# A nanobody against lumazine-binding protein

The target is a bacterial lumazine-binding protein, or possibly one domain of it: MTEREQVLAVVQGYFDALYNGSVEGFRAIFHPQAQLFTAEGGNEAALDFESYMQRVAGRVAPASRNDQRFDEVVSATIASPTTAHVRVKDALAPNHFVDELLLVKFADGWKIVCKAYAYNNAARAG

The starting nanobody, numbered sequentially like the target: QVQLQESGGGLVQAGGSLRLSCAASGSSIRYAIVGWYRQAPGKQREFVAISLGTYTDYAGSVKGRFTISRDNAKNTVYLQMNSLEPEDTAVYYCNVYKSPTLYWGQGTQVTVSA

Folding the sequences together gives this model.
Amino acid sequence: MTEREQVLAVVQGYFDALYNGSVEGFRAIFHPQAQLFTAEGGNEAALDFESYMQRVAGRVAPASRNDQRFDEVVSATIASPTTAHVRVKDALAPNHFVDELLLVKFADGWKIVCKAYAYNNAARAG
Amino acid sequence: QVQLQESGGGLVQAGGSLRLSCAASGSSIRYAIVGWYRQAPGKQREFVAISLGTYTDYAGSVKGRFTISRDNAKNTVYLQMNSLEPEDTAVYYCNVYKSPTLYWGQGTQVTVSA
């Protein structure tokens, strides 16, 4: 598999983990020291990975409600043999998001090291 | 668990077109990473095209000439190949990645004559 294919496989794992609310799925694809950030409209958050996993575990998974998936890869850039950026869109009903994912290739594969995200509710299909 | 069957290959003159199909069974490809690869005689298998949802990317040698697409209702991946050159002669393979497994088709021969 090319580096692009490997990065897209991580992003596929991200979408599946998000939909299924799978802490184990996120642990497979995030670096354990990953950071998550948002600052939109008074909804500021700066989370380490374990705090993010607590949020995932504490919410109802989209799959348990059979929510429609809005997964989209907007762009994927392999900036070097070991660094990548992927912009994605996804949803946790009723909210839609744009996520900026930064990835680094470690000895055990590509991992997400940062997610910066914002609401994208103007783009949702109603 | 996913089975893939390519079709649509054949002999075509340079400048011509072909459309390859890859029918998937056993599982839906709706959220899968799908791709096309090719292998010319005596060469290593090389990347041609990839798709995840609406995202697509291509090898530089085929950009602007080839288009990957899918029809989720038919569970089928396509490769539209236009402006074919003799250098495009190869066995073409589709693949589908559904974590953690990468599934391959059996391949279809494309031969482009001068």
């Amino acid at each position: 598999m090319t580096e692009r294919e490997q990065v897209l496989a991580v992003v596929q794992g991200y979408f599946d983990a998000l939909y299924n609310g799978s802490v184990e799925g996120f642990r497979a694809i995030f670096h354990p020291q990953a950071q998550l950030f948002t600052a939109e409209g008074g909804n500021e958050a700066a989370l380490d990975f374990e705090s993010y996993m607590q949020r995932v575990a504490g919410r109802v998974a989209p799959a348990s409600r059979n929510d429609q998936r809005f997964d989209e890869v907007v762009s994927a850039t392999i900036a070097s043999p070991t660094t990548a950026h992927v912009r994605v869109k996804d949803a946790l009903a009723p909210n839609h998001f744009v996520d900026e994912l930064l990835l680094v290739k470690f000895a055990d594969g590509w991992k997400i090291v940062c997610k910066a995200y914002a609401y994208n509710n103007a783009a949702r299909a109603g | 668990q996913v089975q893939l069957q390519e079709s649509g290959g054949g002999l075509v003159q340079a400048g011509g077109s072909l459309r390859l199909s890859c029918a998937a069974s056993g599982s839906s490809i709706r959220y899968a990473i799908v791709g096309w690869y090719r292998q010319a005689p005596g060469k290593q298998r090389e990347f041609v095209a990839i798709s995840l949802g609406t995202y697509t990317d291509y090898a530089g040698s085929v950009k602007g000439r080839f288009t990957i697409s899918r029809d989720n209702a038919k569970n089928t991946v396509y490769l539209q190949m236009n402006s074919l050159e003799p250098e495009d002669t190869a066995v073409y393979y589709c693949n589908v990645y559904k974590s953690p497994t990468l599934y391959w088709g059996q391949g279809t021969q494309v031969t482009v004559s001068a």

Every structure described here is computed, and every gain, loss or tie is an estimate rather than a measurement.

## Contacts with the target's arginines

What happens when p.Tyr31Ser removes an aromatic ring from the binder's CDR1? The design ranks higher and becomes the baseline, the best so far, on which the next replacement is made. Tyr31 lies against target Arg69 and hydrogen-bonds through its backbone to target Gln12. Serine gives up the first contact but keeps the second, which needs no particular side chain.

Elsewhere in the binder, Leu52 moves from target Val73 to Leu8, Asn95 gains a hydrogen bond to target Glu5, and Tyr97 reaches target Met1 while losing its backbone bond to Gln12. The smaller residue may let the binder settle differently, though no single contact explains the gain.

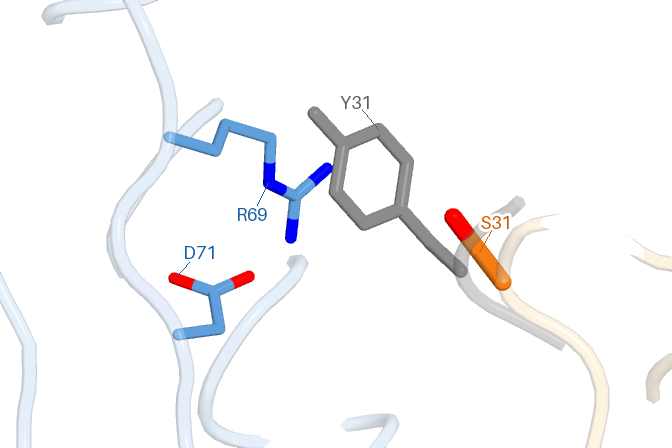
The p.Tyr31Ser replacement near target Arg69 and Asp71, with the old side chain gray, the new one orange and target residues blue. Each close-up shows one of several predicted models, with close polar atoms joined by dashes; the description keeps to bonds found in a majority of the models.

How does serine do in CDR2, as p.Asp57Ser? It is far inferior by the score, and the baseline stands. Binder Asp57 rests against target Arg4 and forms a salt bridge with it. Serine is shorter and uncharged, and with it the complex has no reliable modelled arrangement. The charge pair may help hold the whole binder in place.

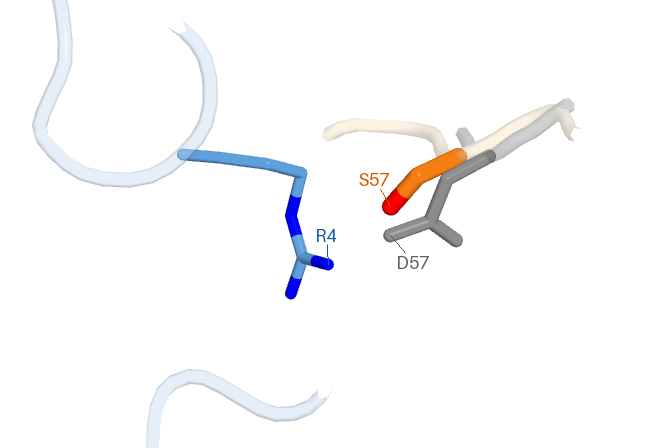
The p.Asp57Ser replacement beside target Arg4.

## The binder's tyrosines and the CDR2 loop

What does p.Tyr97Phe, which deletes a hydroxyl in CDR3, do to the design? Binding is predicted to be weaker, so tyrosine stays. Binder Tyr97 touches target Met1 and Ala9, whereas phenylalanine keeps only Ala9. The hydroxyl may supply the reach needed at the start of the target chain.

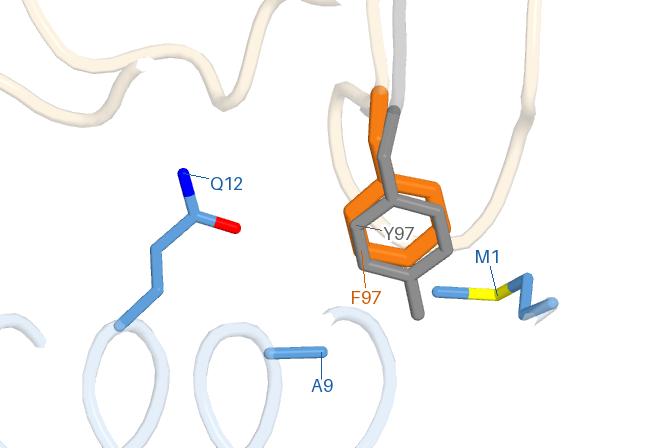
The p.Tyr97Phe replacement with target Met1, Ala9 and Gln12.

And if p.Tyr55Val exchanges a CDR2 ring for a compact hydrophobic group? This step ranks far lower and is discarded. Binder Tyr55 spreads across target Leu8, on a helix, and the stretch containing Val73, Ser75 and Ala76. With valine, the binder cannot be placed with confidence. Hydrophobic character alone seems insufficient, probably because a short branched side chain cannot span that surface.

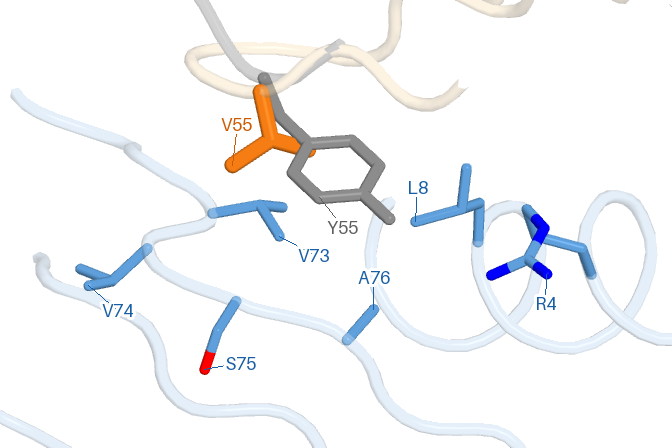
The p.Tyr55Val variant laid onto the earlier design's pose, with target Arg4, Leu8 and Val73 through Ala76.

Back in CDR3, how does a smaller, polar ring fare in p.Tyr97His? It is inferior by the score, and the baseline is unchanged. Like phenylalanine, histidine keeps target Ala9 and loses Met1. Binder Phe47 picks up target Thr2 and binder Leu52 picks up Val73, but binder Asn95 loses its hydrogen bond to Glu5. Both alternative rings are shorter than tyrosine, which fits the idea that reach matters here.

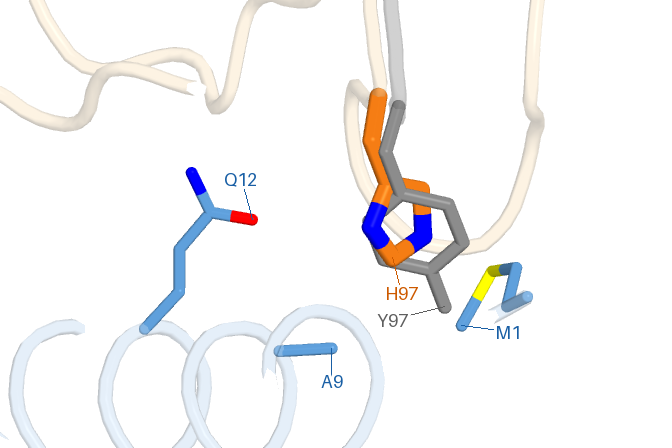
The p.Tyr97His replacement with target Met1, Ala9 and Gln12.

What if CDR2 keeps a hydroxyl without the ring, through p.Tyr55Ser? Predicted binding is much weaker, and Tyr55 is retained. In place of tyrosine's contacts with target Leu8, Val73, Ser75 and Ala76, there is again no dependable pose. A small hydrophobic residue and a small polar one fare alike, suggesting that this position needs the ring's broad surface.

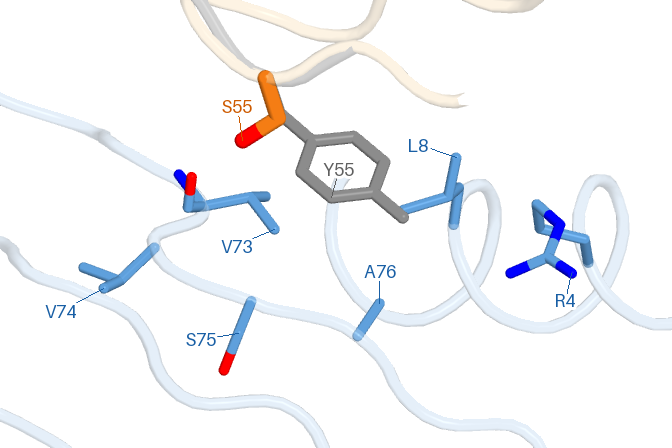
The p.Tyr55Ser variant laid onto the earlier design's pose, with target Arg4, Leu8 and Val73 through Ala76.

Next door in the binder, what follows from p.Thr54Ala? The ranking is about the same, and the replacement is not carried forward. Thr54 only grazes target Glu72, and alanine makes no consistent contact. With so little to lose, this side chain appears to contribute little, even beside a residue as sensitive as Tyr55.

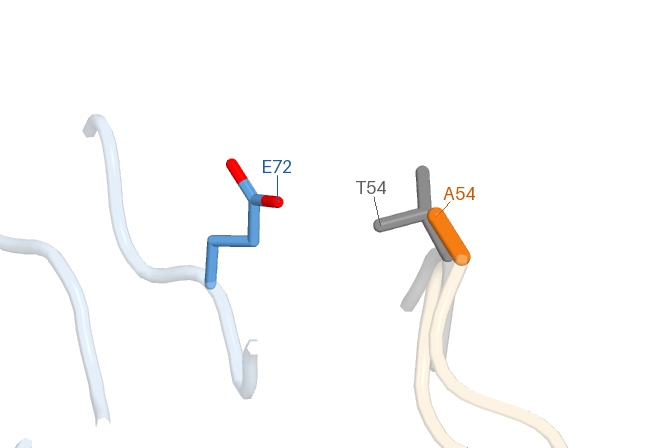
The p.Thr54Ala replacement near target Glu72.

## Along the target's first helix

What comes of moving a side-chain branch in CDR1 with p.Ile33Leu? The design is far superior by the score and becomes the new baseline. Both isomers pack against target Leu8, Ala9 and Gln12, so the visible changes lie elsewhere. Binder Leu52 leaves Leu8 and takes up target Val11, Phe15 and Val73, while binder Tyr55 loses Ser75 and binder Asn95 loses its bond to Glu5.

Leucine branches farther from the backbone than isoleucine does. That shape may seat the binder against the helix in a way that lets Leu52 reach a broader hydrophobic patch.

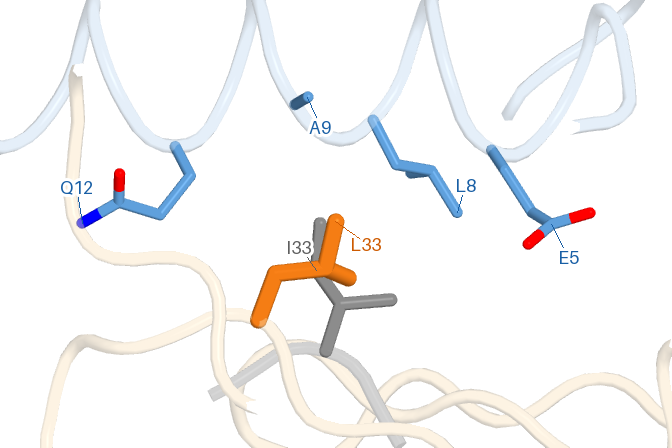
The p.Ile33Leu replacement with target Glu5, Leu8, Ala9 and Gln12.

How does a neutral amide compare with the CDR2 carboxylate, in p.Asp57Gln? It ranks far lower, so aspartate remains. Glutamine still lies against target Arg4 but cannot form the salt bridge. Binder Leu33 loses target Gln12, and binder Leu52 slips from Val11 and Phe15 back to Leu8, although binder Leu102 gains Met1. Touching the arginine is apparently not enough: the charge pair seems to support packing farther along the helix.

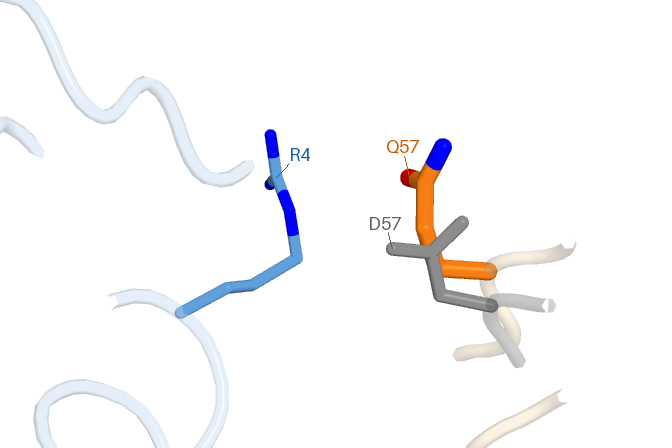
The p.Asp57Gln replacement beside target Arg4.

What is the effect of trimming one carbon from CDR2 with p.Ile50Val? The binder is predicted to bind more tightly, and this becomes the baseline. Valine keeps both of isoleucine's partners, target Glu5 and Leu8. In addition, binder Phe47 meets target Thr2 and binder Leu102 meets Met1. Less bulk at position 50 may let the binder approach the start of the target chain more closely.

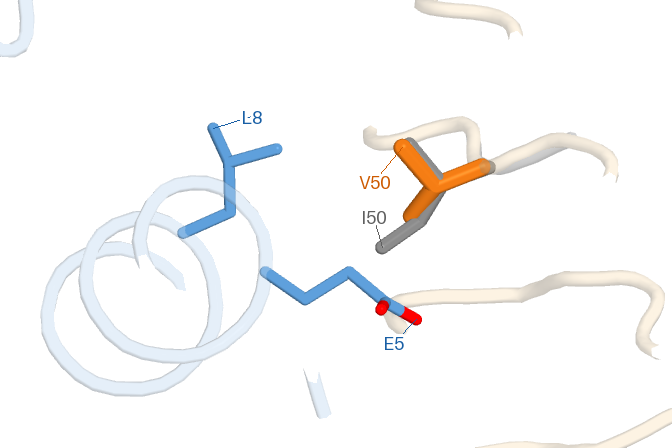
The p.Ile50Val replacement with target Glu5 and Leu8.

## The CDR3 edge

What does a longer polar side chain bring in p.Ser99Gln? The score is essentially unchanged, and the baseline keeps serine. Either binder residue hydrogen-bonds through its backbone to target Gln12, and glutamine also touches Gly13. Binder Ser31 gains a hydrogen bond to target Asp16, and binder Lys98 is no longer close to the similarly charged target Arg69. These changes look favorable, so the contacts do not explain the tie.

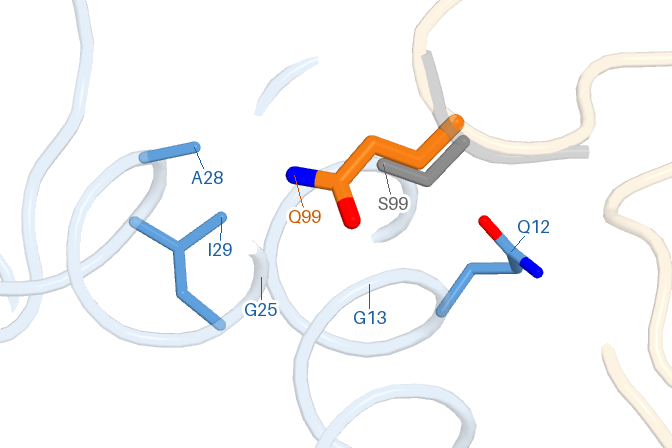
The p.Ser99Gln replacement with target Gln12, Gly13, Gly25, Ala28 and Ile29.

Farther along CDR3, how does the polar replacement p.Leu102Asn compare? It ranks lower and is set aside. Binder Leu102 packs against target Met1, while asparagine finds no lasting partner, and binder Val50 also loses target Glu5. An amide is probably a poorer match than leucine for methionine's nonpolar side chain.

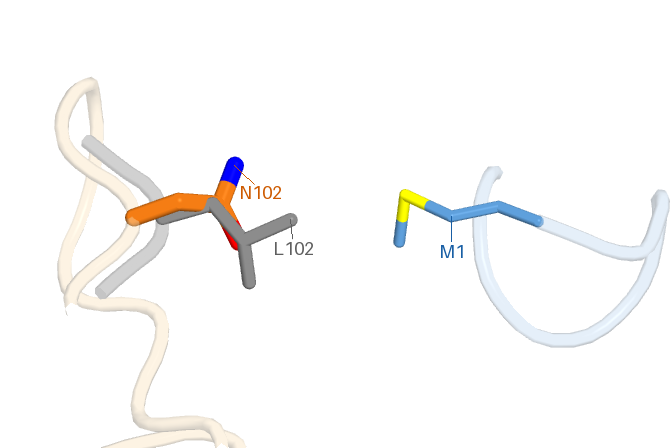
The p.Leu102Asn replacement beside target Met1.

## CDR1 and CDR2 against the helix

With Val50 in the binder, what does the reversal p.Leu33Ile do? Predicted binding weakens, and leucine stays. Position 33 again touches target Leu8, Ala9 and Gln12 with either isomer. But binder Leu52 loses target Val11, Gln12 and Phe15 and returns to Leu8, while binder Tyr97 gains Met1. This largely mirrors the earlier step, supporting the inference that position 33 acts through the placement of Leu52.

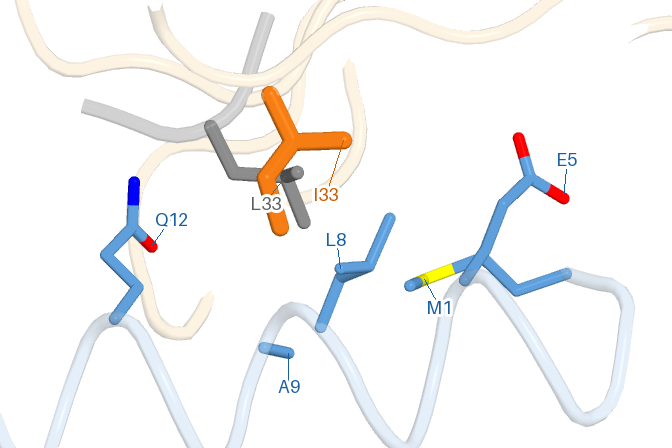
The p.Leu33Ile replacement with target Met1, Glu5, Leu8, Ala9 and Gln12.

What happens if p.Asp57Ile puts a hydrophobic residue opposite target Arg4? The result is far inferior by the score and is dropped. Aspartate's packing and salt bridge give way to a complex with no trustworthy pose. Serine, glutamine and isoleucine differ in size and polarity, yet all lack a negative charge, the likeliest common reason for their large losses.

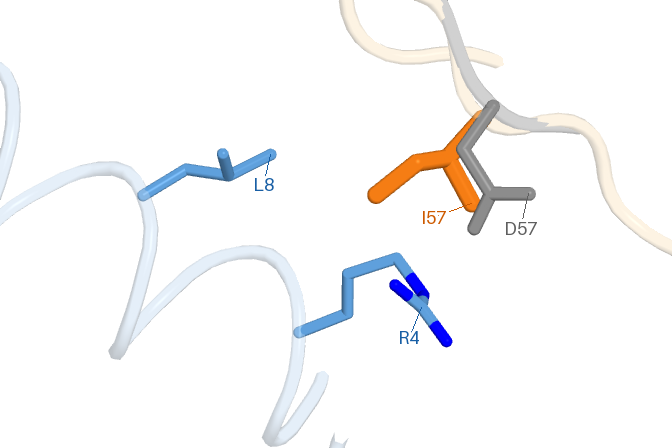
The p.Asp57Ile variant laid onto the earlier design's pose, with target Arg4 and Leu8.

How does CDR1 respond to the somewhat larger residue in p.Ser31Asn? The two designs rank about level, and serine is kept. Asparagine preserves the backbone bond to target Gln12 and adds contact with Arg69. Meanwhile, binder Leu52 loses target Phe15, and binder Lys98 loses a salt bridge to target Asp16. Gains and losses may cancel. Since tyrosine also touches Arg69, that contact by itself seems to offer no clear advantage.

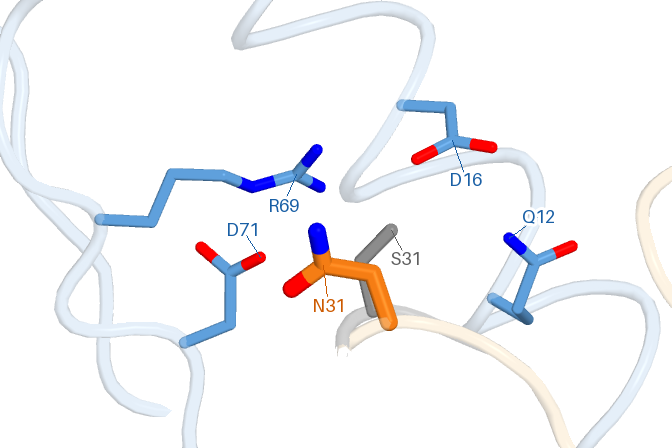
The p.Ser31Asn replacement with target Gln12, Asp16, Arg69 and Asp71.

What does an isomer swap do in CDR2, as p.Leu52Ile? Predicted binding is about the same, so the baseline holds. Binder Leu52 contacts target Val11, Gln12, Phe15 and Val73, and isoleucine keeps all but Val11. It appears to cover enough of the patch, making branching less important here than at binder position 33.

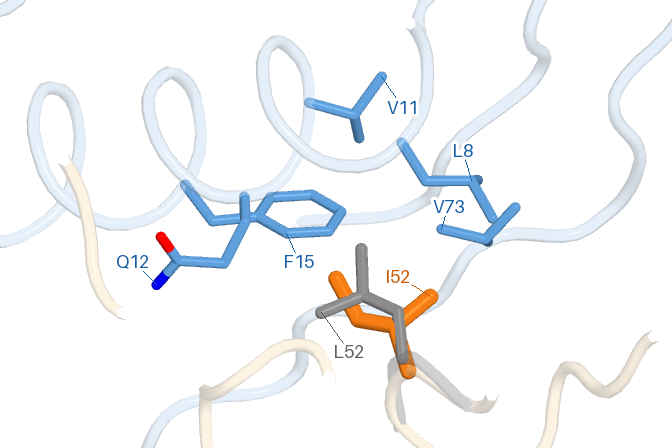
The p.Leu52Ile replacement with target Leu8, Val11, Gln12, Phe15 and Val73.

## The interface as a whole

The best design carries p.Tyr31Ser/p.Ile33Leu/p.Ile50Val. It ranks far higher than the starting nanobody, and its interface is predicted with confidence.

Its sequence is: QVQLQESGGGLVQAGGSLRLSCAASGSSIRSALVGWYRQAPGKQREFVAVSLGTYTDYAGSVKGRFTISRDNAKNTVYLQMNSLEPEDTAVYYCNVYKSPTLYWGQGTQVTVSA

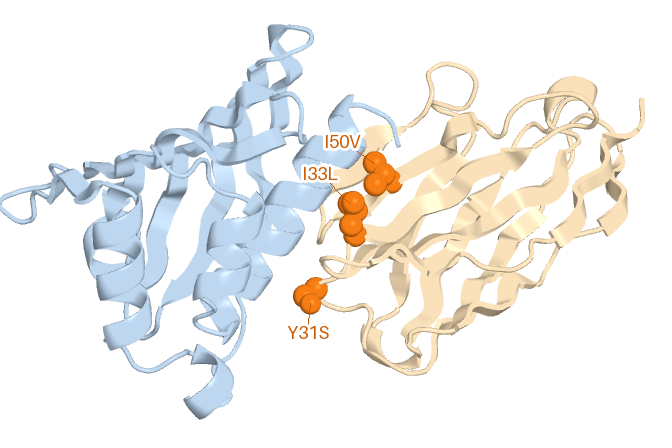
The final complex, with the target pale blue, the binder pale orange and the side chains that differ from the start as orange spheres.

What does this target want from a binder? Above all, the predictions favor a negative charge at binder position 57, paired with target Arg4, and a broad aromatic side chain at 55. In the final model, Tyr55 covers target Leu8, Val73 and Ala76 and also hydrogen-bonds to Arg4.

Along the helix, they favor carefully shaped hydrophobic residues in the binder: leucine at 33, the smaller valine at 50, and leucine or isoleucine at 52 to reach target Phe15 and Val73. In CDR3, they prefer tyrosine at 97, against target Ala9 and Gln12, and nonpolar leucine at 102, against Met1.

Binder positions 31 and 99 bond to target Gln12 through their backbones and tolerate serine or an amide, while position 54 accepts alanine. Binder Tyr37 and Phe47 against target Glu5, and the salt bridge from binder Lys98 to target Asp16, also feature in the model, but those positions are untested.

The predictions argue most strongly against an uncharged residue at binder position 57 or a small one at 55. They also disfavor tyrosine at 31, isoleucine at 33 or 50, a shorter ring at 97 and an amide at 102.